Student: The target is RsfS, a bacterial ribosomal silencing factor, with this sequence: MNSTDLAHRISDIIFTKKGFNVLAIDLRNLVSFTDYFVICSADSDTQVKAIADQVDKVLSDEGIKCWHKEGLRALSWVLLDYVDVVVHIFKKESRDFYNLEKLWGDAPSEKMKDPLEKTAVKAK

The starting binder is an antibody Fv: VH: QVQLQQWGAGLLKPSETLSLTCAVYGGSFDNYLWSWIRQPPGKGLEWIGEINDKGSTKYNPSLKSRVTMSVDTSKNQFSLKVSSVTAADTAVYFCARLQGWGSEKEVWGKGTTVTVSS VL: QSVLTQPPSASGTPGQRVSISCSGSSSDYDEDLVWWYQQLPGTAPKLLIFLNNKRPSGVPDRFSGSKSGTSASLAISGLRSEDEADYYCAALDRDVDSWVFGTGTKVTVL

Predicted complex (target, then binder):
Amino acid sequence: MNSTDLAHRISDIIFTKKGFNVLAIDLRNLVSFTDYFVICSADSDTQVKAIADQVDKVLSDEGIKCWHKEGLRALSWVLLDYVDVVVHIFKKESRDFYNLEKLWGDAPSEKMKDPLEKTAVKAK
Amino acid sequence: QVQLQQWGAGLLKPSETLSLTCAVYGGSFDNYLWSWIRQPPGKGLEWIGEINDKGSTKYNPSLKSRVTMSVDTSKNQFSLKVSSVTAADTAVYFCARLQGWGSEKEVWGKGTTVTVSS
Amino acid sequence: QSVLTQPPSASGTPGQRVSISCSGSSSDYDEDLVWWYQQLPGTAPKLLIFLNNKRPSGVPDRFSGSKSGTSASLAISGLRSEDEADYYCAALDRDVDSWVFGTGTKVTVL
């Protein structure tokens, strides 16, 4: 699975736990340490943990192993490092303060859509 | 290419208020975190606090009661005030753009020596 | 508030490998991300490592970072005389949203 496909796969998993404001940032032309950030928001530390656990579980079941996990005690900003994709799971207040997507505003980005919303729209 | 210039009074008496300003040149002020860090003579680094371009702050808990930071976006400047100084506040003070998770964009000022006389 | 403890000094001869540890409090700890800084005499700190093991552009790959549990490490391989400096780790204390710098390590090149 290439880094673009992995970023989209992670986004789809995030939506299954009601993560919102999901953004994929394409860093391939800006840095050498990763290809993508995938950034999302959650409303509570419980939801942050649920999203992180689901991404880890689903990708592990598919044979894709997380290299590093950080922030799992405080749950205000969790990082899951899949090498070619780094996943950032934020409580909304932490995302607003640190403003990571504006920091990388020079990078191409894609606002991701919930697959169930896409499927529901097309079915009508 | 982004450069930070900092200034302020370098010699203070006990109980005075330290006031330092940092100006940003050659880059954007908006959408970054702006920090103050100090280093007493012969000692390590101590983070004082950070402020975003909207004026929201986070402070070192050990200093929080005496520290105020502010921004002036029209001048691309941010400032530090430390009230009720003592000799323990003698240090080199650095302004910096510290981004944590965007560390490719980190920039430091050259430092300002502040001495609190006895 | 967290304390990040480093050895006060380390030394090596040119070409050797030097490692510097950075330890947080054992109970609160193994999830914090670590940054590393180099401070040459009379200068501002320079970022060497962020997010435990990532290098900014322009930092030589002979500088490497790692983290295991509550302990992080900076390694300098192929030690050079220009590496003589003070080195600091840093982390975000997630309980109070405050950055903490380590106690610092003076590296001497013999």

Where on the target does it sit?

Tutor: It covers strands carrying H68, E70, W77 and D81, the loop from G71 to S76, a largely helical stretch from S94 to W104, and F33 in another loop. Numbering is sequential along each chain, and binder residues are marked VH or VL. All the structures and outcomes here are computed predictions, so real binding may differ.

Student: Rate VL R94→L as a modification to binding.

Tutor: Beneficial, the prediction says, and this becomes the working design. The arginine lies against target G71 and hydrogen-bonds to the backbone of W77, whereas leucine rests on E70 and W77. Next door, VL D95 gains contact with G71 and hydrogen bonds to the backbone of R73 and A74, though VH Q99 eases off L103. A compact hydrophobic side chain may suit W77 and let the binder's loop settle.

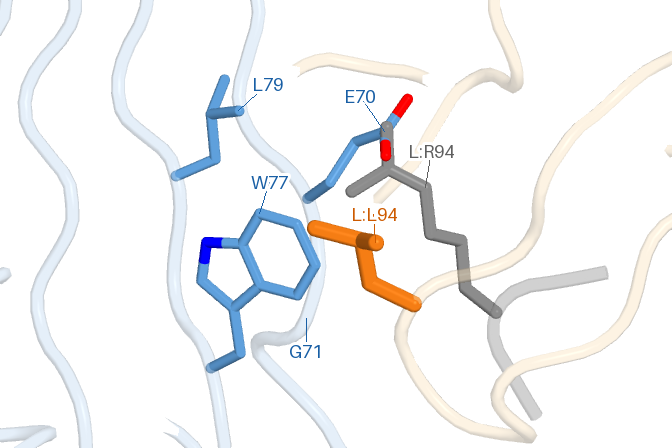
VL R94→L near target E70, G71, W77 and L79, with the old side chain overlaid in gray, the new one in orange and the target in blue. In every panel, a dashed line is a polar contact in that particular model; the discussion ignores those that don't recur across predictions.

Student: Tell me if VH Q99→D compromises binding.

Tutor: Yes, predicted binding is compromised, so glutamine stays. Either residue only grazes target L103. Elsewhere, contacts form with target L100, L103 and W104, but VH N52 loses its hydrogen bond to the F97 backbone, VH W101 leaves V86, and VL L51 leaves F33. The cost may therefore be indirect.

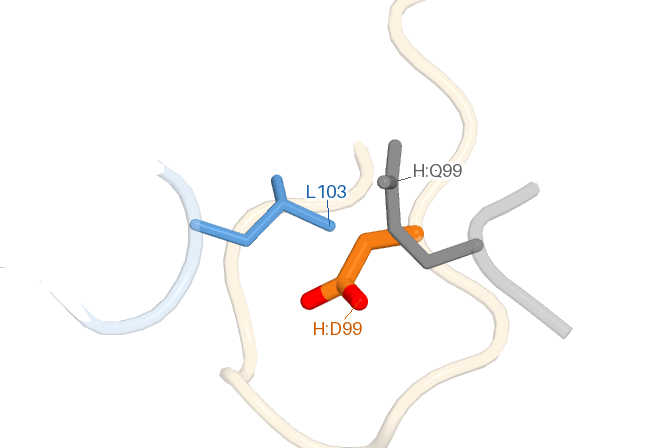
VH Q99→D beside target L103.

Student: Is binding enhanced by VL D97→E?

Tutor: Yes, it is predicted to be, and the mutation joins the working design. Aspartate hydrogen-bonds to target Y98, while glutamate bonds to S94 instead. With the charge unchanged, the extra reach probably allows a more comfortable geometry.

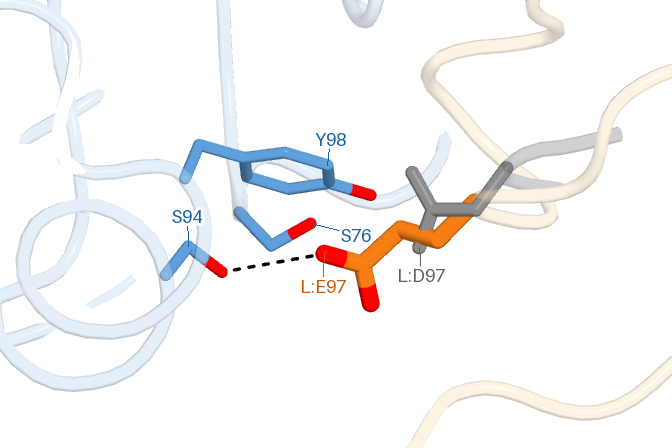
VL D97→E with target S76, S94 and Y98.

Student: How is the thermodynamic favourability of binding affected by VH Y32→I?

Tutor: It is expected to fall steeply, so tyrosine stays. The ring leans on target L103, while isoleucine meets K102 instead, and VL E97 picks up contact with Y98. A side chain that branches close to the backbone may fit this loop poorly.

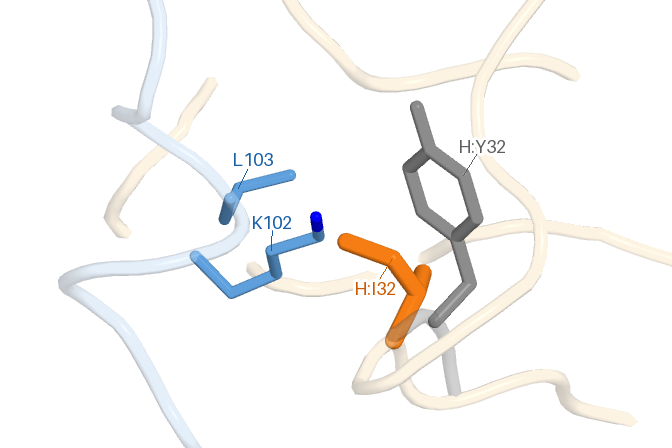
VH Y32→I with target K102 and L103.

Student: How would you rate VL D95→Y?

Tutor: Very harmful, by the prediction, and it is dropped. Aspartate nestles against target G71, R73 and A74, hydrogen-bonds to the backbone of R73 and A74, and forms a salt bridge with R73. Tyrosine keeps only the contact with A74, and the backbone of VL L33 loses its hydrogen bond to E70. The ring seems unable to replace a short polar group fitted into this target loop.

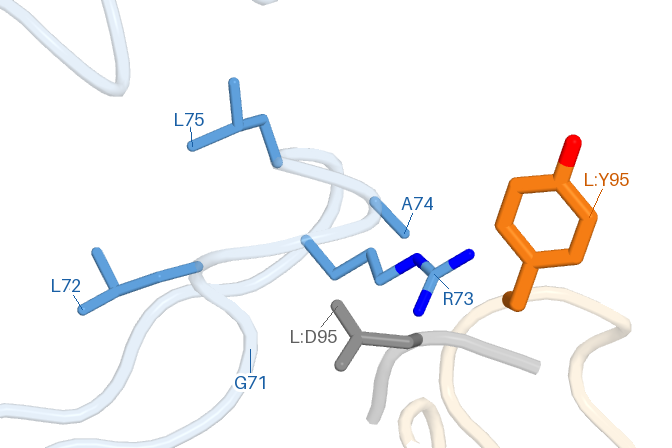
VL D95→Y against the target loop from G71 to L75.

Student: Does VH Y32→N compromise binding?

Tutor: No, modelled binding is about the same, and the working design stands. Asparagine only brushes target L103, where tyrosine makes firm contact, and VL E97 again meets Y98. Losing the L103 contact therefore cannot by itself explain the isoleucine result, which more likely reflects that residue's shape.

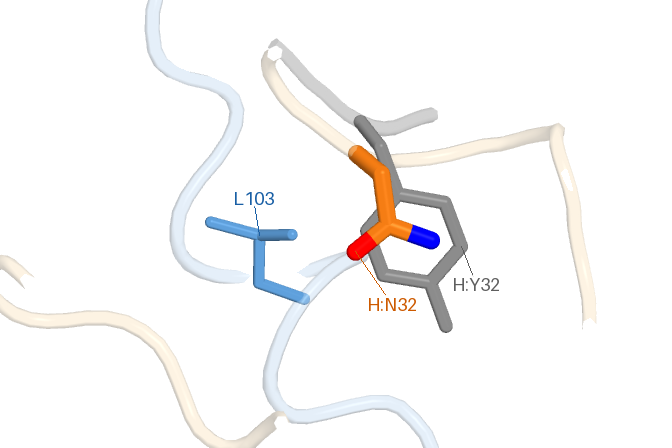
VH Y32→N beside target L103.

Student: Does the VL L51→F design bind better?

Tutor: No, predicted binding is essentially unaltered, so leucine remains. Both side chains lie against target F33, and VL E97 adds its Y98 contact. Leucine apparently supplies enough hydrophobic surface already.

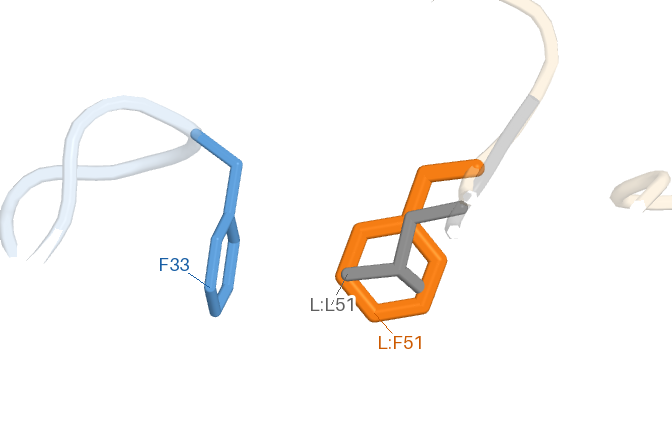
VL L51→F next to target F33.

Student: What does VL D95→W do to the favourability of binding?

Tutor: It goes down sharply in the prediction, and aspartate is kept. Tryptophan touches target R73 and A74 but gives up the hydrogen bonds, the salt bridge and the G71 contact. VL E97 also loses its bond to S94. New contacts from VH K58 to Y98, VH Q99 to L103 and VL S27 to R73 evidently do not compensate.

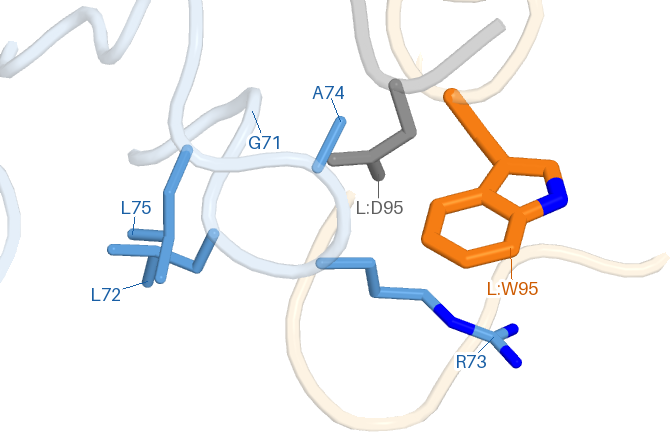
VL D95→W with target G71 through L75.

Student: Rate VL D95→S for me.

Tutor: Very harmful to predicted binding, so it is set aside. Serine scarcely reaches target G71, R73 and A74 and makes none of aspartate's polar bonds, although VL E97 gains Y98. Since a small residue also fares badly, bulk is unlikely to be the whole problem at this position.

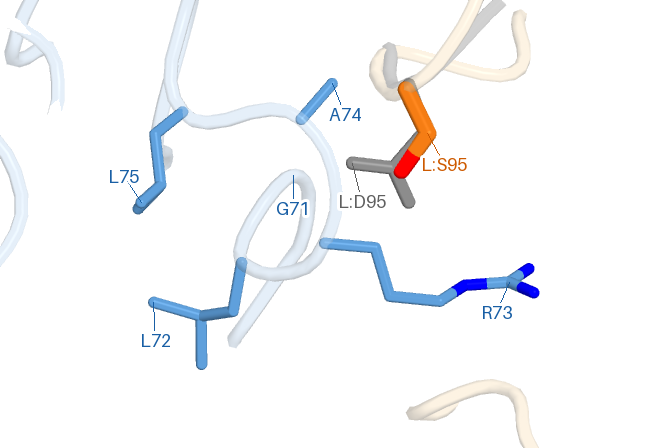
VL D95→S facing target G71 through L75.

Student: Tell me whether VL D30→E weakens binding.

Tutor: No, binding is expected to stay about level, and the working design is unchanged. Aspartate contacts target E70 and hydrogen-bonds to the backbone of G71 and L72. Glutamate retains just the L72 bond, while VL E97 gains Y98. Some hydrogen bonds to this loop appear to be dispensable.

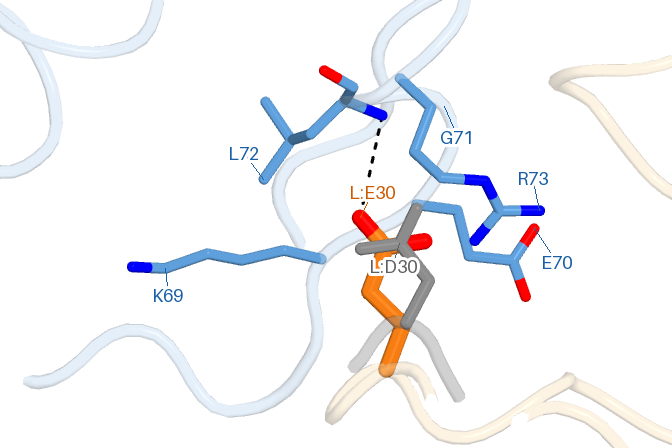
VL D30→E alongside target K69 through R73.

Student: Is binding enhanced by VH S103→I?

Tutor: No, it is computed to be much the same, and serine stays. Serine hydrogen-bonds to the backbone of target L103 and touches W104, whereas isoleucine has no lasting contact with the target. New contacts from VH W101 to F33 and VL E97 to Y98 may offset the loss.

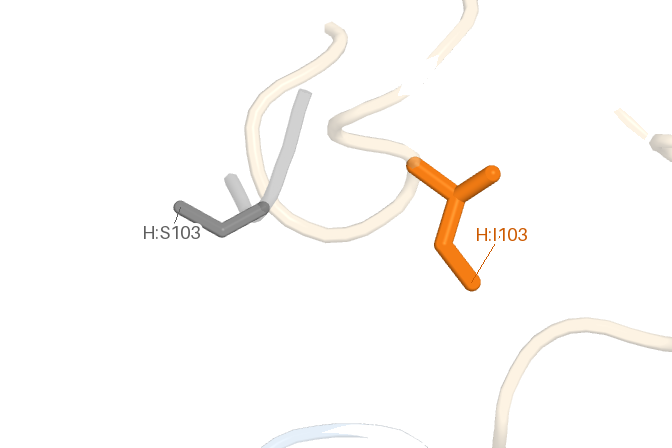
VH S103→I, with the old binder overlaid on the new pose and no target residue near enough to draw.

Student: How does the favourability of binding respond to VL D28→F?

Tutor: It is predicted to go down, so the mutation is left out. Aspartate sits against target R73 in a salt bridge, while phenylalanine finds no stable partner. Removing an acid from beside that arginine, with nothing in return, plausibly explains the decline.

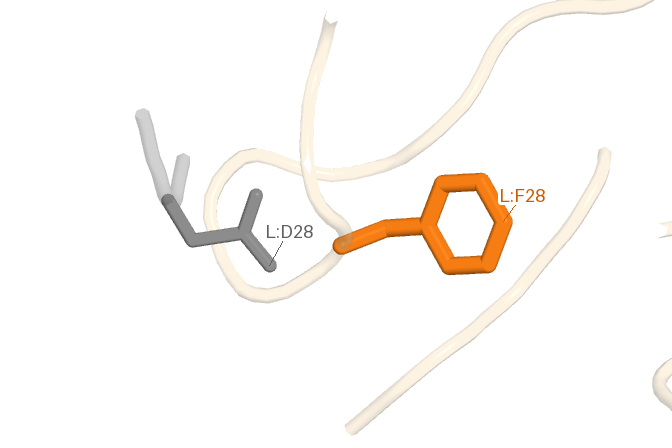
VL D28→F, with the old binder superimposed on the new pose and no target residue within drawing range.

Student: How does VL D95→N rate?

Tutor: Neutral, most likely, with predicted binding about equal, so aspartate remains. Asparagine loses the salt bridge but preserves the contacts with target G71, R73 and A74 and the hydrogen bonds to their loop's backbone. VL E97 also meets Y98. Set beside tyrosine, tryptophan and serine, this suggests that shape and hydrogen bonding matter more here than charge.

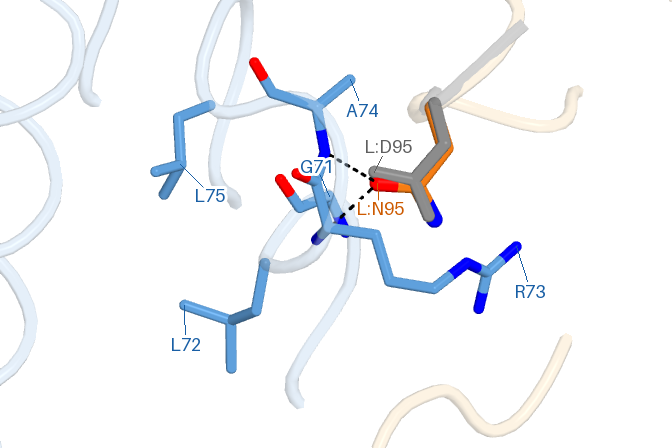
VL D95→N at the target loop spanning G71 to L75.

Student: Tell me if VH L33→R compromises binding.

Tutor: No, modelled binding is intact but no better, and leucine is retained. Both residues lie against target F97 and Y98, arginine presumably using its long hydrocarbon stem. It adds a hydrogen bond to the Y98 backbone while VL E97 loses its bond to S94, and these changes may cancel.

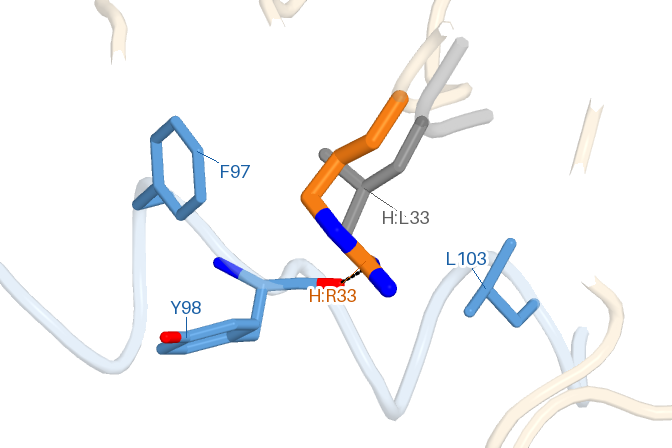
VH L33→R with target F97, Y98 and L103.

Student: Is binding enhanced in the VL L33→Y design?

Tutor: Yes, predicted binding improves, and the mutation is carried forward. Like leucine, tyrosine rests on target H68 and hydrogen-bonds through its backbone to E70. It also forms a hydrogen bond with D81, and VL E97 gains Y98. That Y98 contact appears in neutral and poorer designs too, so the hydroxyl reaching D81 is the likelier cause.

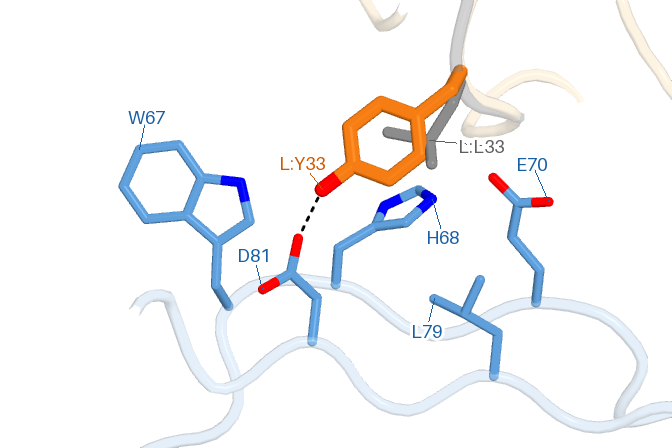
VL L33→Y among target W67, H68, E70, L79 and D81.

Student: Which design is best overall?

Tutor: The one combining VL R94→L, VL D97→E and VL L33→Y. It is predicted to bind far better than the start, and its interface is modelled with confidence. Its sequence is: VH: QVQLQQWGAGLLKPSETLSLTCAVYGGSFDNYLWSWIRQPPGKGLEWIGEINDKGSTKYNPSLKSRVTMSVDTSKNQFSLKVSSVTAADTAVYFCARLQGWGSEKEVWGKGTTVTVSS VL: QSVLTQPPSASGTPGQRVSISCSGSSSDYDEDYVWWYQQLPGTAPKLLIFLNNKRPSGVPDRFSGSKSGTSASLAISGLRSEDEADYYCAALDLDVESWVFGTGTKVTVL

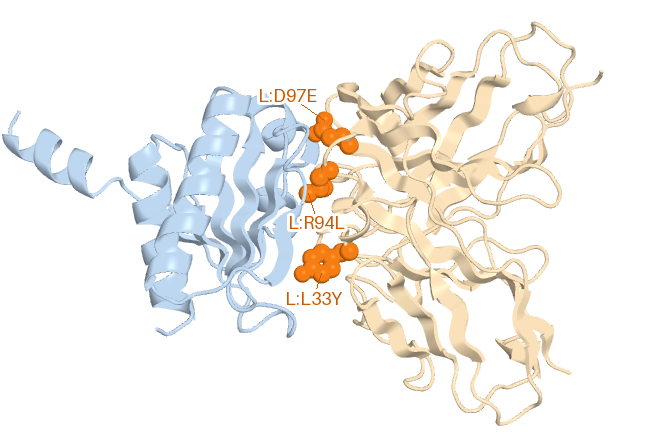
The whole final complex, with the target in pale blue, the binder in pale orange and the side chains that differ from the start as orange spheres.

Student: What does this target want from a binder?

Tutor: The predictions favour hydrophobic contact across the site, joined by well-placed polar groups. In the best design, VH W101 lies on target F37, W77, L79, V86 and H88, although no mutation probes its importance. VH L33 covers F97 and Y98, VH Y32 meets L103, and VL F50 and VL L51 sit against F33.

The clearest preference is for aspartate or asparagine at VL 95, hydrogen-bonding to the backbone of target R73 and A74. Also favoured are leucine at VL 94 against W77, glutamate at VL 97 reaching S94, and tyrosine at VL 33 reaching D81.

The predictions argue against large aromatics or serine at VL 95, isoleucine at VH 32, aspartate at VH 99, and phenylalanine in place of the acid at VL 28. The larger side chains tried at VL 30, VL 51, VH 33 and VH 103 are tolerated but bring no expected gain.